The target was a TfoX/Sxy family protein from Actinomycetes: MAYDEDVADRIREALSGEVVREQRMFGGLSFMVHEKMVAALNGDRVLLRCAAERAEELIEDEGADPAMMRGKEMAKGWIEVDLSRFGSAEDTGFWITAALDHNRAVTGN

The starting nanobody, numbered sequentially along its chain, was: DVQLQASGGGSVQAGGSLRLSCVASQNISIFKQLGWYRQVPGSQRERVALILKKKIEYAGSVEGRFTISRDNAKNSIYLQMNNLKPEDSAVYYCRAYDGQLYWGQGTQVTVSS

Every structure and effect described here rests on a computed prediction of the interface, not on measurement.

The first trial, K55E in CDR2, made the modelled interface deteriorate. Lysine had formed a salt bridge with target E62, whereas glutamate only grazed target D61. An acid was probably a poor match for this acidic helix.

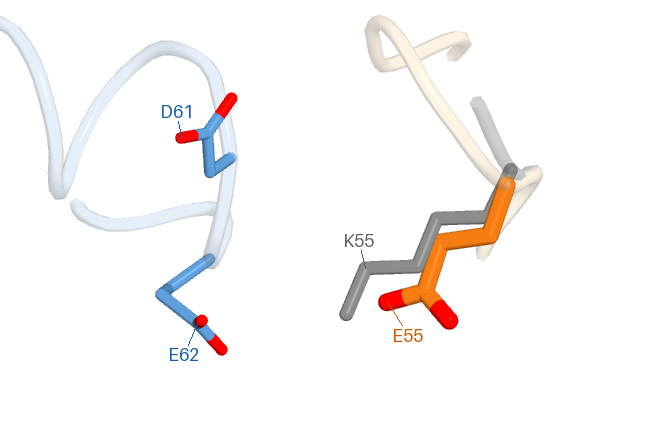
K55E is shown near target D61 and E62, with the old side chain gray, the new one orange and target residues blue. Each close-up shows one of several predicted models, with close polar atoms joined by dashes; the text counts only contacts that most of the models share.

With Q33R/L52Y/Y97F/Q100G, spread over all three CDRs, the modelled interface deteriorated sharply. Binder Q33 had hydrogen-bonded to the backbone of target I59 and A64, and binder Y97 to target E56 and K76. The variant could not be placed reliably, and the trial singled out no one substitution.

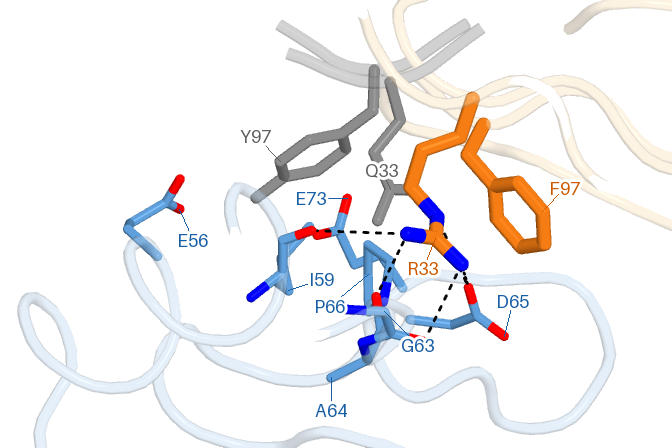
Q33R and Y97F are shown with target E56, I59, A64 and P66.

K54D/Y97F/Q100E/L101M, in CDR2 and CDR3, also caused a large deterioration and left the binding geometry uncertain. Binder K54 and Q100 had made little contact, while Y97 and L101 had both rested against target P66, making their replacement the likelier cause.

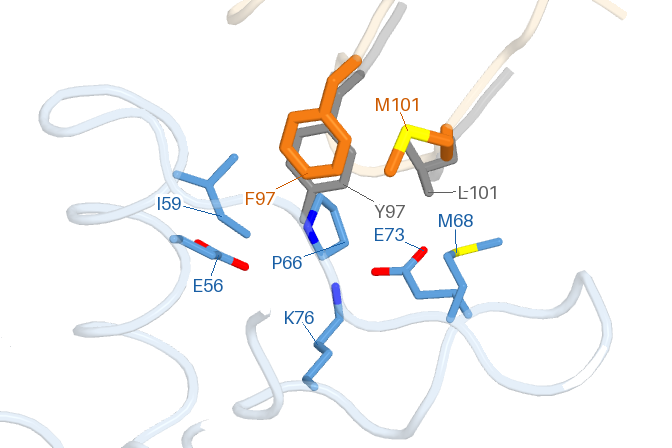
Y97F and L101M are shown with target E56, I59, P66 and M68.

E57Q in CDR2 left the modelled interface essentially unchanged and was not kept. A salt bridge with target R85 gave way to a hydrogen bond with the backbone of target E62, apparently an even exchange.

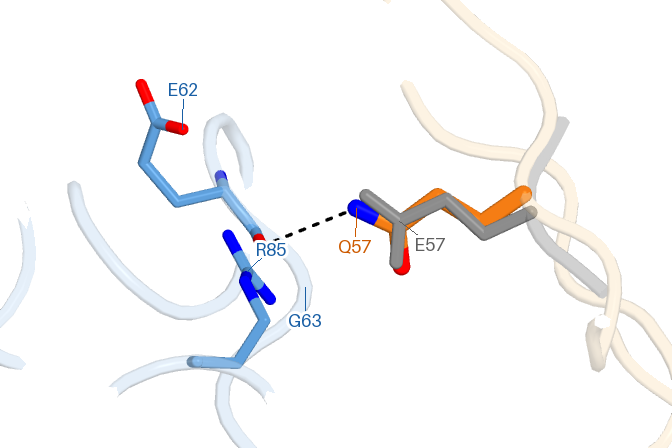
E57Q is shown with target E62, G63 and R85.

When Y97F was made alone in CDR3, the modelled interface deteriorated greatly. Phenylalanine still lay against target I59 and P66, but lost tyrosine's packing against E56 and its hydrogen bonds to E56 and K76. Since the side chains differ only by a hydroxyl, that group appeared to anchor the ring at the polar edge of a hydrophobic patch.

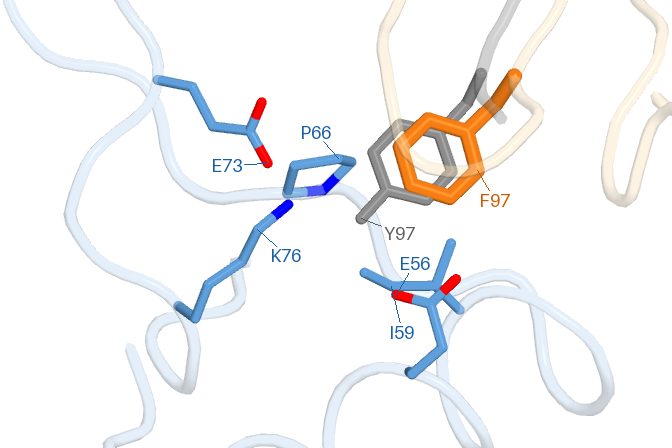
Y97F is shown with target E56, I59, P66 and K76.

L50I in CDR2 improved the modelled interface, and this variant became the working design. Leucine had touched target G63, while isoleucine, branched nearer the backbone, found no lasting partner. Binder K53 gained a backbone-to-backbone hydrogen bond with target E60, and framework Y37 lost its hydrogen bond to target D65. The benefit may therefore have come indirectly, from a shift in CDR2.

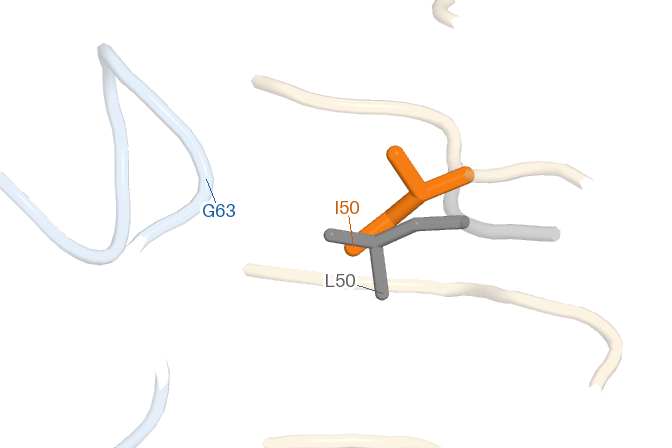
L50I is shown with target G63.

Adding L52F in CDR2 made no appreciable difference, so the working design stood. The ring extended leucine's contact with target E62 and G63 to D61, and binder Y37 regained its bond to target D65. Binder K53 traded its packing and backbone bond with target E60 for a salt bridge with D61. Gains and losses seemed to cancel.

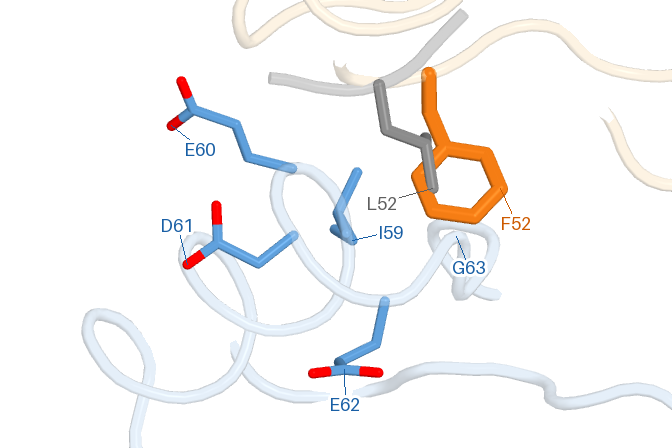
L52F is shown with target I59 through G63.

After L101K in CDR3, the modelled interface deteriorated markedly. Leucine had covered target P66 and M68 and made a backbone hydrogen bond to E73; lysine retained only P66. Nearby, binder Y97 lost its hold on target E56, and binder G99 its bond to target K76. A charge on this nonpolar patch probably unsettled the loop.

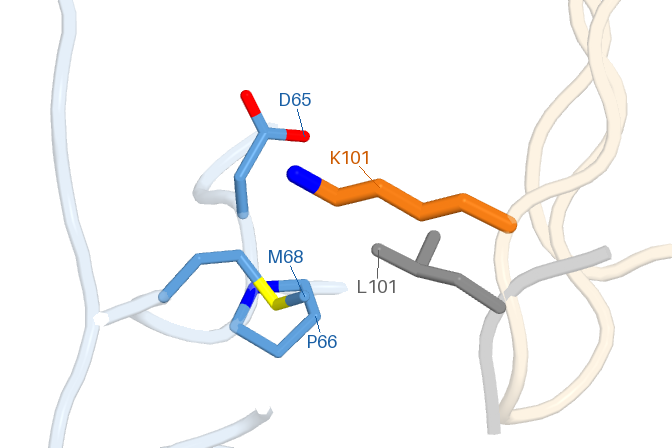
L101K is shown with target D65, P66 and M68.

Y97F, now tried alongside I50, again brought a large deterioration. The ring stayed on target I59 and P66 without the hydrogen bonds to E56 and K76, and binder G99 also lost its backbone bond to target K76.

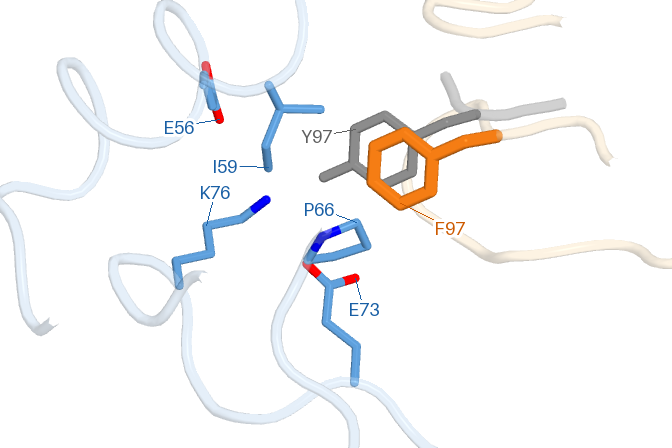
Y97F is shown with target E56, I59, P66 and K76.

Y97N likewise made the modelled interface deteriorate severely, and no dependable arrangement emerged. Asparagine can form hydrogen bonds but lacks tyrosine's reach and aromatic face. Together with Y97F, this suggested that the site needed both ring and hydroxyl.

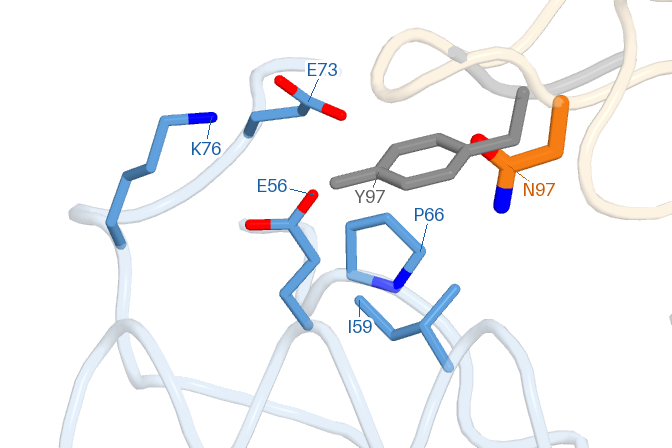
Y97N is shown with target E56, I59, P66 and K76.

With L52F/K54D/E57D/Q100R, in CDR2 and CDR3, the modelled interface improved, and all four substitutions entered the working design. Binder F52 lay across target D61, E62 and G63, while binder R100 brushed target E73 and K76. Neither aspartate made steady contact, so position 57 gave up its salt bridge with target R85. Binder Y37 engaged target D65 and binder K53 paired with target D61, although K53's backbone bond to target E60 and K55's bridge to target E62 disappeared. L52F alone had been neutral, so the gain could be credited only to the set.

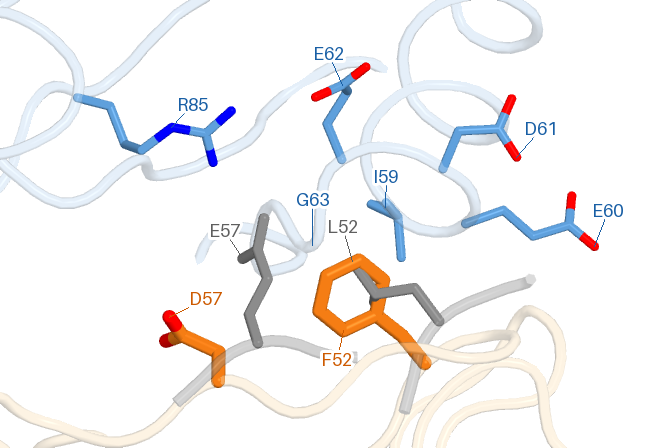
L52F and E57D are shown with target D61, E62, G63 and R85.

F52L/R95Y/Y97E/L101Y, mostly in CDR3, produced a steep deterioration with no trustworthy placement. It removed the arginine that had paired with target D65 and put an acid where tyrosine had bonded to target E56. Either could have been costly, as could the altered packing at binder positions 52 and 101.

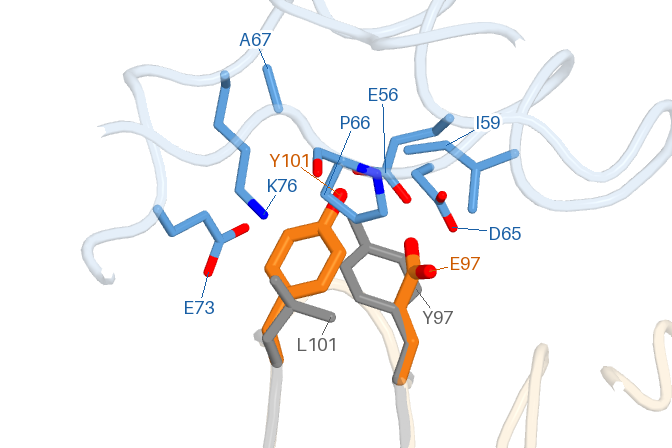
L101Y and Y97E, laid onto the earlier design's pose, are shown with target E56, I59, P66 and E73.

The reversion I50L improved the modelled interface and was carried forward. Leucine settled against target G63, which isoleucine had only skimmed. Because the opposite substitution had helped earlier, the preferred shape at this CDR2 position seemed to depend on the surrounding binder residues.

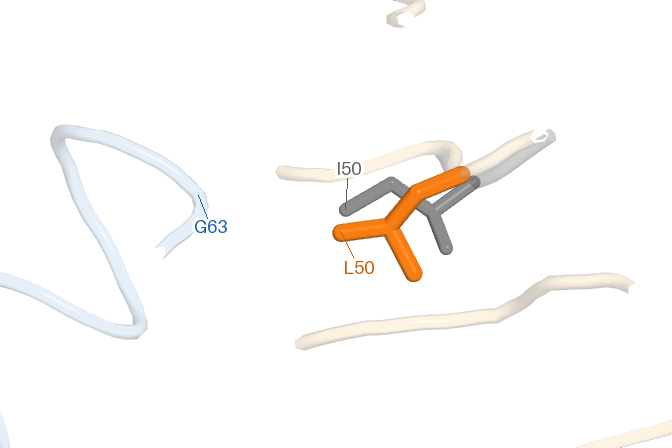
I50L is shown with target G63.

F52N in CDR2 made the modelled interface deteriorate greatly. Asparagine hydrogen-bonded to the backbone of target E60 but gave up the packing across D61, E62 and G63. Binder Q33 also lost its packing against target I59 and its bond to A64. A new salt bridge from binder K32 to target E60 did not compensate, suggesting that position 52 needed the nonpolar bulk of leucine or phenylalanine.

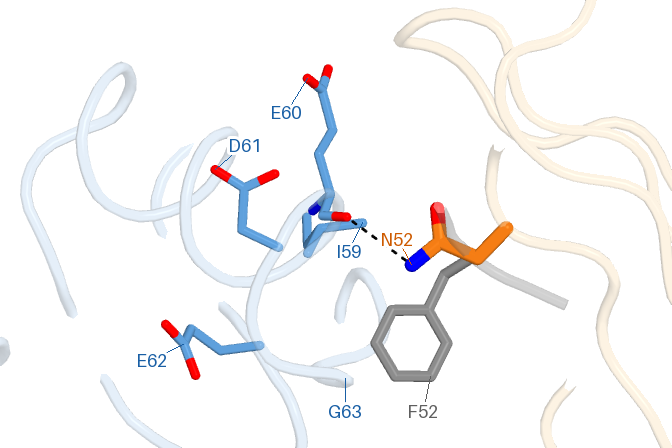
F52N is shown with target I59 through G63.

F52Y/Y97Q/R100N/L101Y, in CDR2 and CDR3, led to a large deterioration, and the complex was too uncertain for new contacts to be read. Losing binder Y97's hold on target E56, I59 and P66 was a plausible cause, though not isolated here.

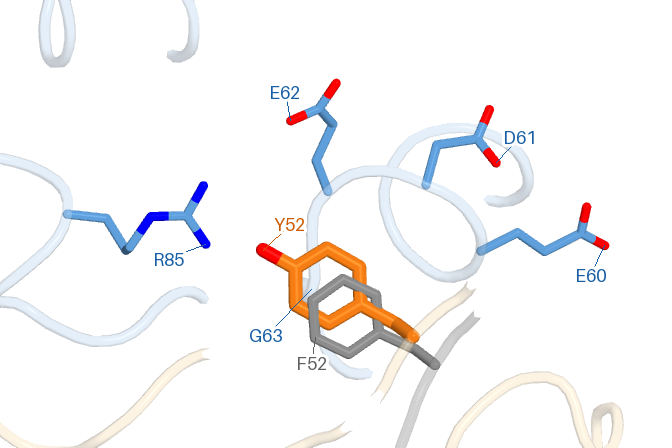
F52Y is shown with target E60 through G63 and R85.

Under K53R/K55E/R95P/G99A, in the same loops, the modelled interface deteriorated severely and no convincing pose remained. Binder R95 had paired with target D65, and the backbone of binder G99 had bonded to target K76. Introducing proline and removing glycine may have distorted CDR3, but their effects could not be separated from the substitutions near target D61.

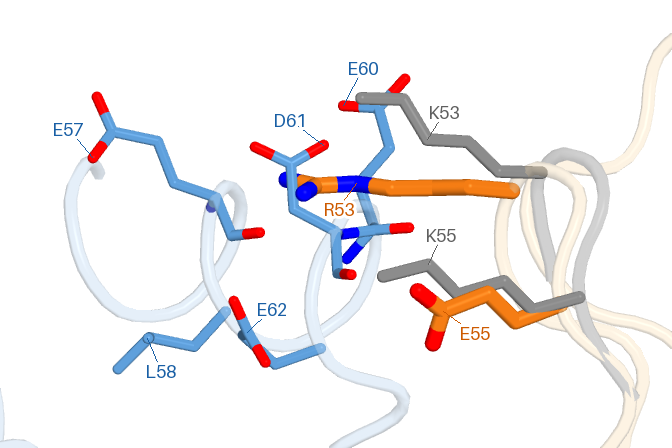
K53R and K55E, laid onto the earlier design's pose, are shown with target E60, D61 and E62.

K32Q/L50H/Y97F/G99R, across all three CDRs, also brought a sharp deterioration, leaving the nanobody's position unresolved. It removed the charge that had paired binder K32 with target E56 and altered the residues facing target G63 and K76. It also included Y97F, already damaging alone in earlier designs.

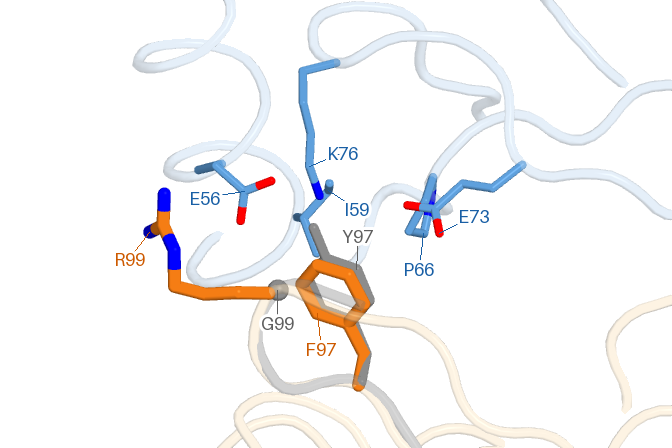
Y97F and G99R, laid onto the earlier design's pose, are shown with target E56, I59, P66 and K76.

The best design carried L52F/K54D/E57D/Q100R, with leucine restored at position 50, and its modelled interface was confidently predicted and greatly improved over the start: DVQLQASGGGSVQAGGSLRLSCVASQNISIFKQLGWYRQVPGSQRERVALIFKDKIDYAGSVEGRFTISRDNAKNSIYLQMNNLKPEDSAVYYCRAYDGRLYWGQGTQVTVSS

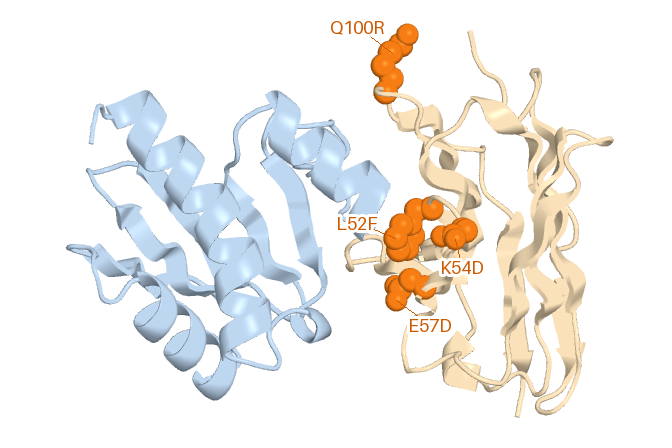
The final complex is shown with the target pale blue, the binder pale orange and side chains differing from the start as orange spheres.

The predictions favored a binder that covered the target's acidic helix and following loop, from E56 to M68. In CDR3 they called for tyrosine at 97, with its ring on target I59 and P66 and its hydroxyl at E56, and for nonpolar leucine at 101, over target P66 and M68. In CDR2 they favored a bulky hydrophobic residue at 52 and, in the final setting, leucine at 50 against target G63.

Around these positions, the favored design met acids with bases: binder K32 paired with target E56, K53 with target D61, and R47 and R95 with target D65. Binder Q33 hydrogen-bonded to the target backbone, Y37 to target D65, and the G99 backbone to target K76, although none of these supporting positions was tested alone. The predictions argued against removing either the ring or the hydroxyl at 97, and against lysine at 101, a small polar residue at 52 or glutamate at 55 beside the acidic helix.